A nanobody against a Flavobacteriia alpha-ketoglutarate decarboxylase

The starting design was a 119-residue nanobody that could not be placed with any certainty on its target, alpha-ketoglutarate decarboxylase from Flavobacteriia. All structures and outcomes here came from a predictive model, and real binding may differ.

Target sequence: MKKLVLFIFLAFSLTTFSQKTDFWDNVQFGGGFTLGFGNNQTTIGISPSAIYNFDNGFALGAGLGYLYSEINDFSTTAYSTSILSLYQTNFNVQFSGELEYYFAKQQIQGSNSFNSNFPALHLGVAYNQGRFAVGIRYDVLYDDDKSVFASPISPVVRFYF

Starting nanobody: ELQLVESGGGLVQAGGSLTVSCAASGFTVSTNYMGWSRQAPGKERELVAAINSGGDTQYADTVKGRFTISRDNAKNTLYLQMNSLKPEDTAMYYCAKIGLDSYGLSIYWGQGTQVTVSG

A model of the two together, with the target as the first chain:
């Protein structure tokens, strides 16, 4: 009885705050997508995220990522967590900073997987029109001895509702 | 610039042993995910062995127990020791540097070294 009453009180308190109206009105959901095809290569990625807009062009948010890529009998699966900041100008240019941490698993088909974990910090610039942003980003933590990425430069596509 | 140069291939009798080497330049072997693949005539290239930055190894089922991948950090060189060779192991053997980019897997290959198993 006491625990049930406490849960009801907590639920009621959450529903009576105007913070749901104020806070969530500034939140946008969305993310990015990656598709890649080549000779015997398939890559699929999805990066859901949520951002909070501060009404001065700045936004701060968090996201999750999933990437699957395969060539022949070799595959990589990567999960990520991210914190991102966006700055939207009034001339259709969007700047971004993304701090990411990857959890990657790589394997030859039928064998045990290797785990590989690494950070990245992407700075980017994109053209924004409507709910879409398309551009490029550069990993400033890129080290070709330690990064599993082949290049510090990558395309970015974002969509927010 | 990044280079992978394989050597040590040749003709060997069935049941014999051979070691192939891959000298790397432009990056450090010990901090990278490295592998050996092979391609027989008329077949697709297959990855047969891999070693990660921590030294853990993987092998394809077709070579497990017969092949051993290793590296020499002082020479920046990757090795594949091949024992109990079979005619089916005849192929061009390629050293590989394996990475992940924004578009997915990225594999850089050497030019390869021919291994021929007779018998």

Residues are numbered sequentially along each chain, not by an antibody scheme. Each trial made one mutation in the incumbent, the best design up to that point.

1. N32->S shortened a polar side chain in CDR1, where the uncertain placement left the asparagine with no assignable partners. The calculation was indifferent, and the starting design stayed. The serine variant had no reliable placement either, so there were no contacts to interpret.

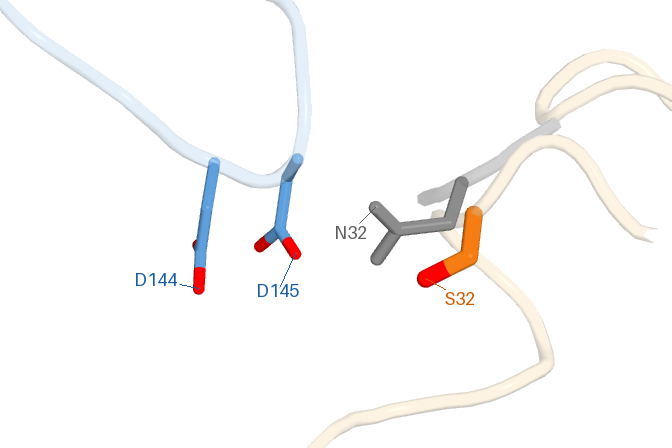
Binder mutation N32->S, with the old side chain in gray, the new one in orange and target residues D144 and D145 in blue. Here and below, any dashes link polar atoms that lie close in one sampled model; the description keeps to bonds found in a majority of the models.

2. Q58->R put a longer, positively charged side chain in CDR2, replacing a glutamine whose partners were likewise unknown. It was disfavored by the calculation and dropped. With neither design settled on the target, the structures offered no explanation.

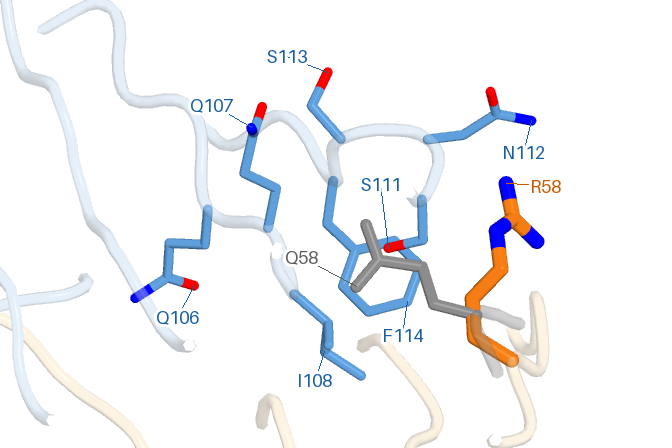
Binder mutation Q58->R with target Q106, I108, N112 and F114.

3. D101->T exchanged a CDR3 aspartate, also without defined contacts, for a small neutral residue. The calculation favored it, and it became the incumbent. The nanobody now took up a definite position, although T101 itself only grazed target L67 and F118. Such light contact suggested that the gain came mainly from removing the carboxylate, which is costly to strip of water beside nonpolar groups.

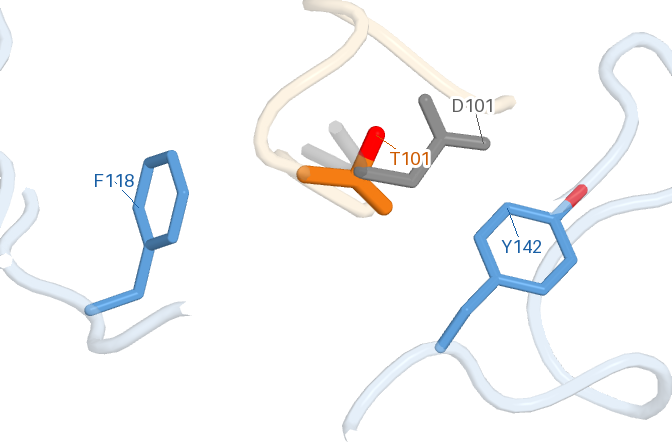
Binder mutation D101->T with target F118 and Y142, the old binder overlaid on the new pose.

4. Q58->Y replaced a glutamine that could now be seen hydrogen bonding to the backbone of target N112 and resting against target F114. The mutation was strongly disfavored. The nanobody lost its defined placement, perhaps because a rigid ring could not reproduce the backbone bond made by a slender, flexible amide.

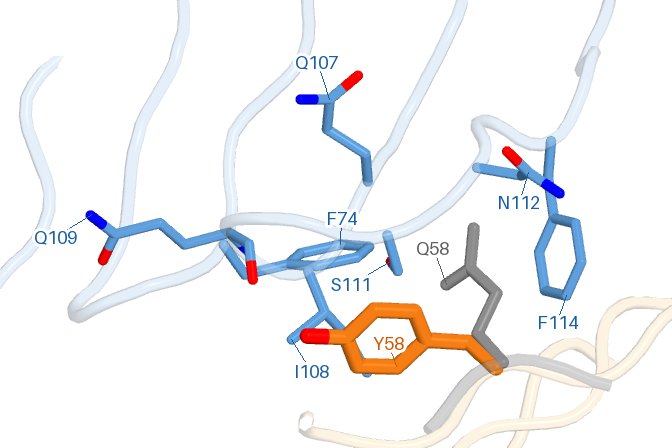
Binder mutation Q58->Y, overlaid on the earlier pose, with target I108, N112 and F114.

5. Y103->N changed a CDR3 residue that held target T43 through a main-chain hydrogen bond. This was favored by the calculation and carried forward with T101. The asparagine kept the bond to T43, which needed no particular side chain, and added one to target S154. A small amide probably suited these hydroxyl-bearing neighbors better than a large ring had.

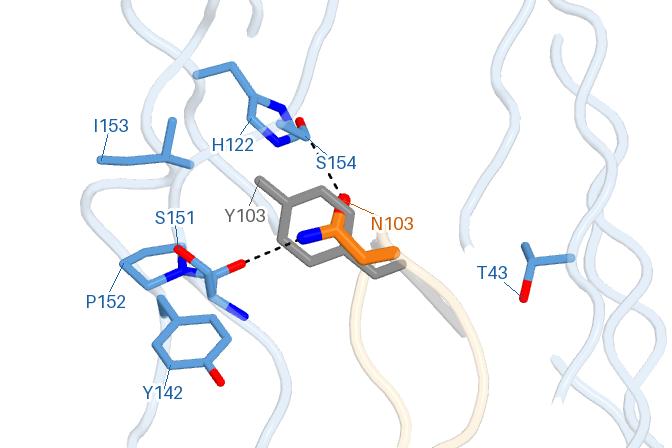
Binder mutation Y103->N with target T43, H122 and S154.

6. I107->F enlarged a CDR3 side chain that lay against target I71. The calculation disfavored it by a wide margin. The phenylalanine kept I71 and also reached target F74, while binder E44 gained a hydrogen bond to target N40. These added contacts did not explain the loss, though the ring may have crowded a spot that an aliphatic group already filled.

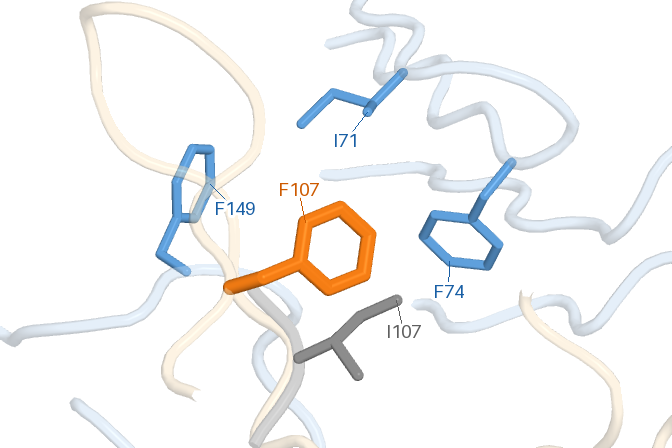
Binder mutation I107->F with target I71, F74 and F149.

7. F27->S removed a CDR1 ring that only brushed target D145. The variant was disfavored and set aside. Serine had no consistent partner on the target. Elsewhere, binder Q58 and S102 gained contacts with target S111 and P155, respectively, but binder L47 lost its backbone hydrogen bond to target D73 and binder L100 left target T76. A phenylalanine here commonly supports CDR1 from within, so the harm may have been indirect.

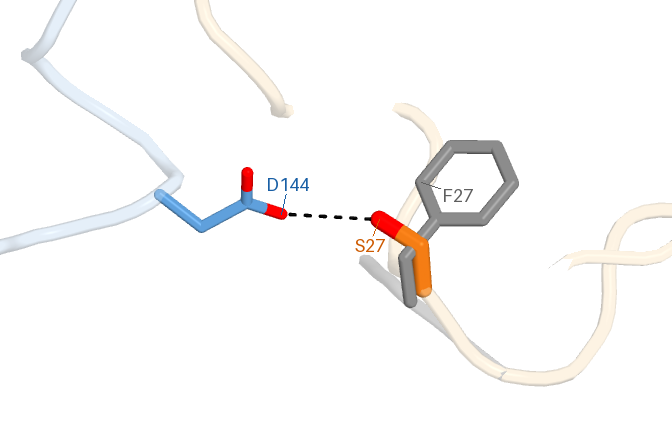
Binder mutation F27->S with target D144, the old binder overlaid on the new pose.

8. Q58->S shortened the glutamine, which in this incumbent bonded to the backbone of both target Q106 and N112 and leaned on F114. The calculation disfavored the change. Serine still met F114 and hydrogen bonded to N112, but the link to Q106 was gone. Binder E46 also lost its close approach to the like-charged target D73, a relief that evidently did not compensate. Serine was probably too short to bridge the two stretches of target backbone.

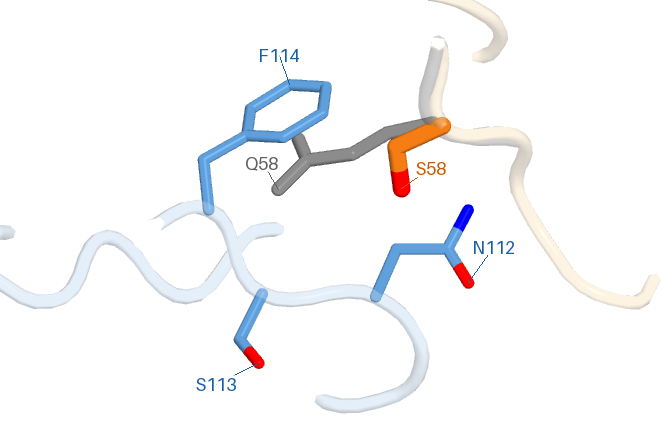
Binder mutation Q58->S with target N112, S113 and F114, the old binder overlaid on the new pose.

9. I107->V trimmed one carbon from the isoleucine touching target I71. It was neither favored nor disfavored, and the incumbent kept I107. Valine made the same contact, which suggested that a compact, branched hydrophobic group was enough.

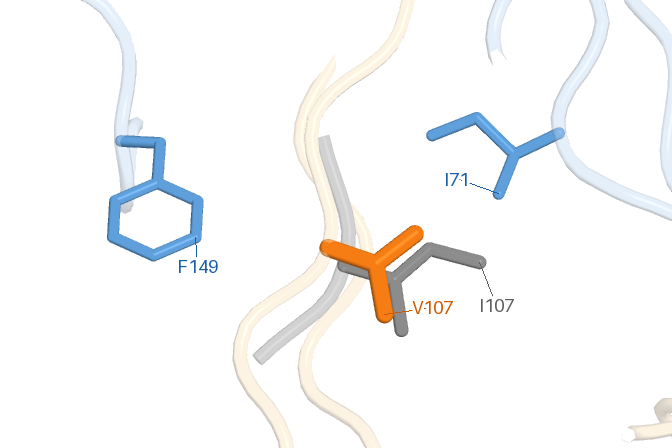
Binder mutation I107->V with target I71 and F149.

10. D56->Y put an aromatic ring in place of a CDR2 aspartate that sat against target F114. The calculation saw little difference, so the aspartate stayed. Tyrosine met the same phenylalanine and found no further partner. That two such different residues fared alike implied a contact with little chemical selectivity.

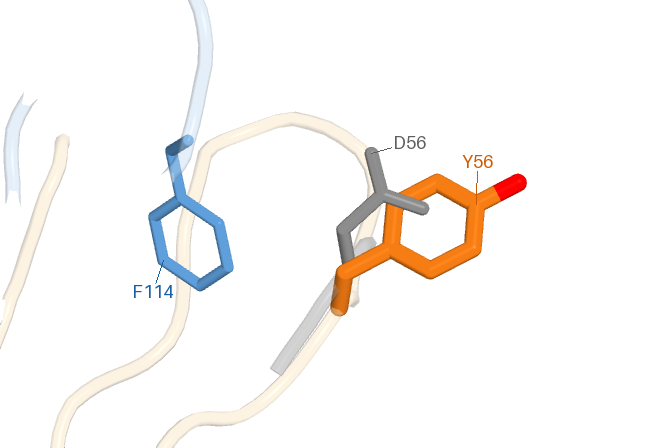
Binder mutation D56->Y with target F114.

11. Q58->Y came up again, now in the design carrying N103, where the glutamine bridged the backbone of target Q106 and N112 and touched F114. It was heavily disfavored by the calculation. The nanobody shifted, and the tyrosine lay against target I108 and S111 with neither hydrogen bond. Binder Y33 moved from target F74 to I108, binder S102 reached target P155, and binder I107 reached target F74. Target D73 lost both its backbone bond with binder L47 and its proximity to binder E46. The new packing apparently could not replace the glutamine's polar anchoring.

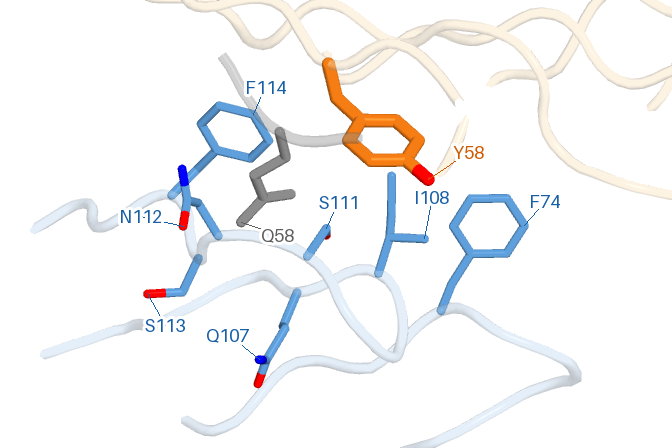
Binder mutation Q58->Y with target F74, I108, S111, N112 and F114.

12. L105->N substituted an amide of similar size for a CDR3 leucine that nestled among target S69, E70, I71, F74, S75 and T76 and made a backbone hydrogen bond to S69. The calculation strongly disfavored it. No dependable placement remained. The leucine had probably served as a hydrophobic anchor, and asparagine would pay a penalty for burying its polar atoms in the same place.

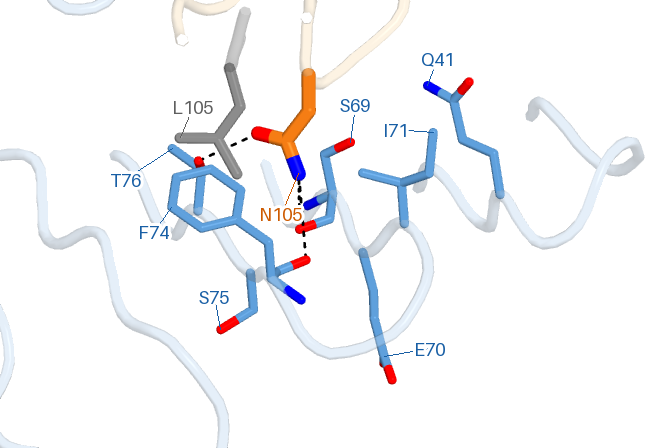
Binder mutation L105->N with target S69, I71, F74 and T76.

13. I98->E introduced a negative charge where a CDR3 isoleucine pressed on target F74. The variant was sharply disfavored and could no longer be positioned reliably. An aromatic face offers a carboxylate little in return for lost water, which was the likely difficulty.

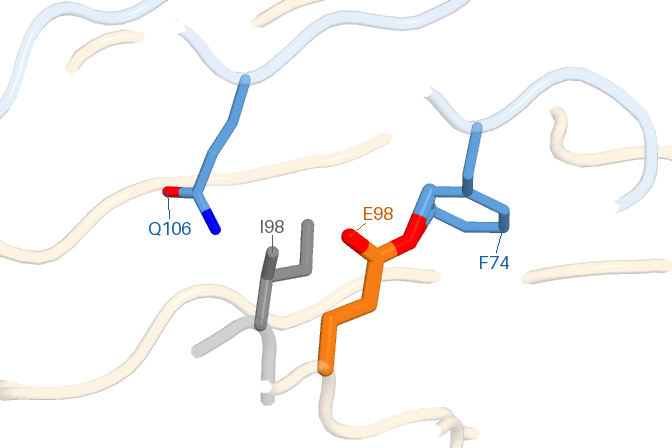
Binder mutation I98->E with target F74 and Q106.

14. S102->K lengthened a CDR3 serine that touched the target's Y102 and hydrogen bonded to its H122. This was disfavored by the calculation. Lysine made neither contact and ended up near target R137. Both the loss of a short polar link and repulsion between the positive charges plausibly contributed.

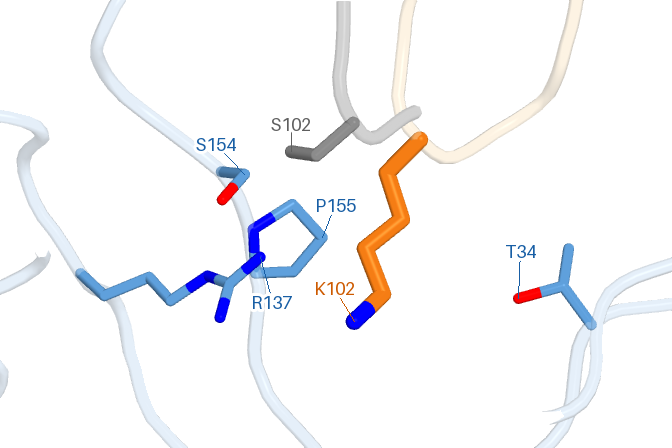
Binder mutation S102->K with target T34, R137, S154 and P155, the old binder overlaid on the new pose.

15. S102->L placed a hydrophobic group at the same site, where serine met target Y102 and H122. The calculation disfavored it severely, and the nanobody's position became uncertain. Taken with the lysine result, this suggested that the site needed a small side chain able to hydrogen bond at short range.

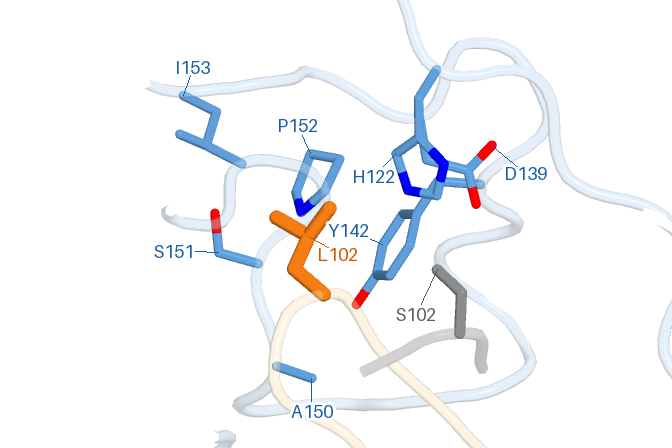
Binder mutation S102->L, overlaid on the earlier pose, with target H122, D139 and Y142.

16. T101->R replaced the threonine, which made only glancing contact with target L67, F118 and Y142. The result was about level with the incumbent, and T101 was retained. Arginine lay more fully against Y142 without any clear benefit. The position thus tolerated a long, flexible cation, consistent with the idea that the original aspartate's negative charge had been the liability.

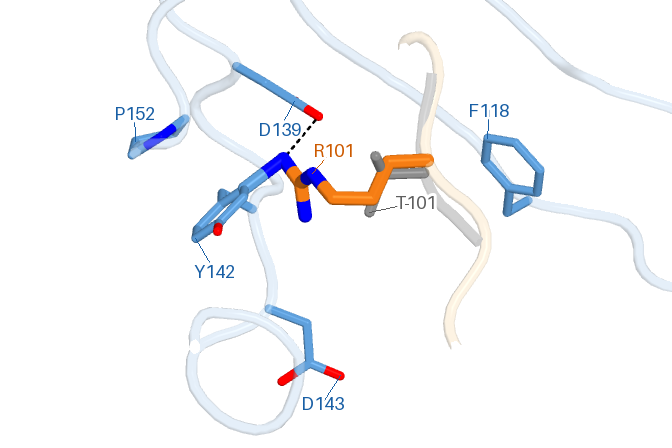
Binder mutation T101->R with target F118, D139, Y142 and D143.

17. Y33->L put a smaller, aliphatic residue in place of a CDR1 tyrosine that contacted target F74, Q106 and F114. It was strongly favored by the calculation and became the incumbent. Leucine kept both phenylalanines and gave up Q106, while binder A50 came against target F114 and binder Q58 against target S111. The smaller, wholly nonpolar side chain probably fitted the two rings better and let CDR2 draw closer.

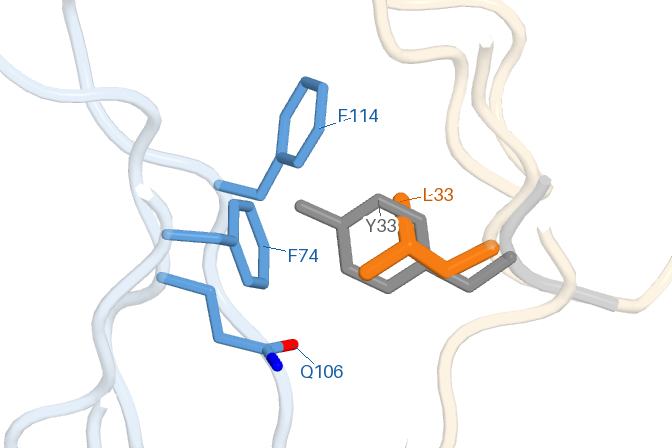
Binder mutation Y33->L with target F74, Q106 and F114.

18. T101->W brought a large indole to the position where threonine now skimmed target L67, F118 and S147. The calculation disfavored it, and the threonine stayed. Tryptophan rested on target A150 instead of those neighbors. Unlike the flexible arginine, its rigid bulk may have been hard to accommodate there.

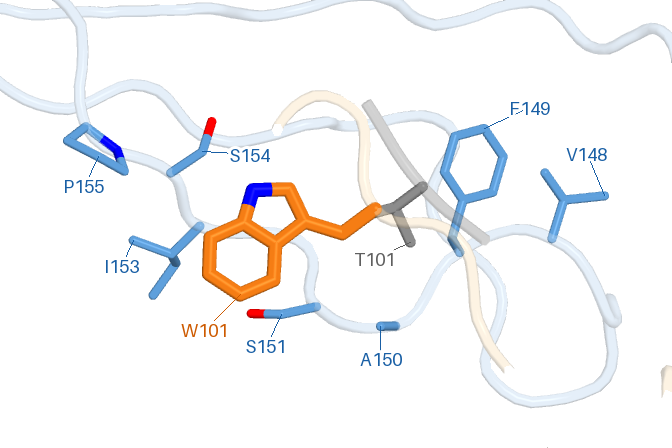
Binder mutation T101->W with target F149, A150 and S151.

The best design overall was the one from trial 17, carrying Y33->L, D101->T and Y103->N. It was strongly favored over the start, although its predicted interface was only moderately certain.

Final nanobody: ELQLVESGGGLVQAGGSLTVSCAASGFTVSTNLMGWSRQAPGKERELVAAINSGGDTQYADTVKGRFTISRDNAKNTLYLQMNSLKPEDTAMYYCAKIGLTSNGLSIYWGQGTQVTVSG

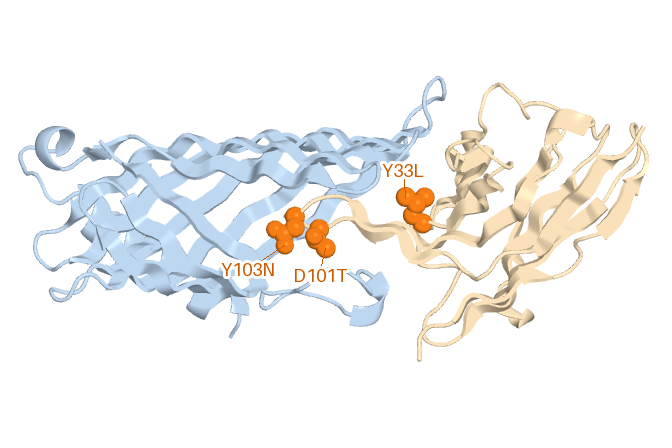
The whole final complex, with the target in pale blue, the binder in pale orange and the side chains that differ from the start as orange spheres.

The predictions favored a binder that covered the target's nonpolar side chains with medium-sized aliphatic ones. Binder L33 met target F74 and F114, binder L47 and I98 also met F74, and binder L105 lay along the target segment from S69 to T76. Isoleucine or valine served at binder position 107, against target I71. Leucine did much better than tyrosine at 33, whereas phenylalanine at 107, glutamate at 98 and asparagine at 105 were all very costly.

Around that core, the predictions favored polar side chains of the appropriate reach. Glutamine at binder position 58, finally bonded to the backbone of target Q106, I108 and N112, was preferred to arginine, serine and tyrosine. Binder position 102 did best with serine beside target H122. Asparagine was preferred to tyrosine at 103, although its hydrogen bonds were not among the final design's main contacts. Binder T31 and K97 bonded to target K146, and framework R45 and L47 to target N72 and D73, respectively, but these positions were never varied.

For predicted binding, the other things to avoid in the nanobody were aspartate or tryptophan at 101, where threonine sufficed, lysine or leucine at 102, and serine in place of F27, which mattered even though it scarcely reached the target.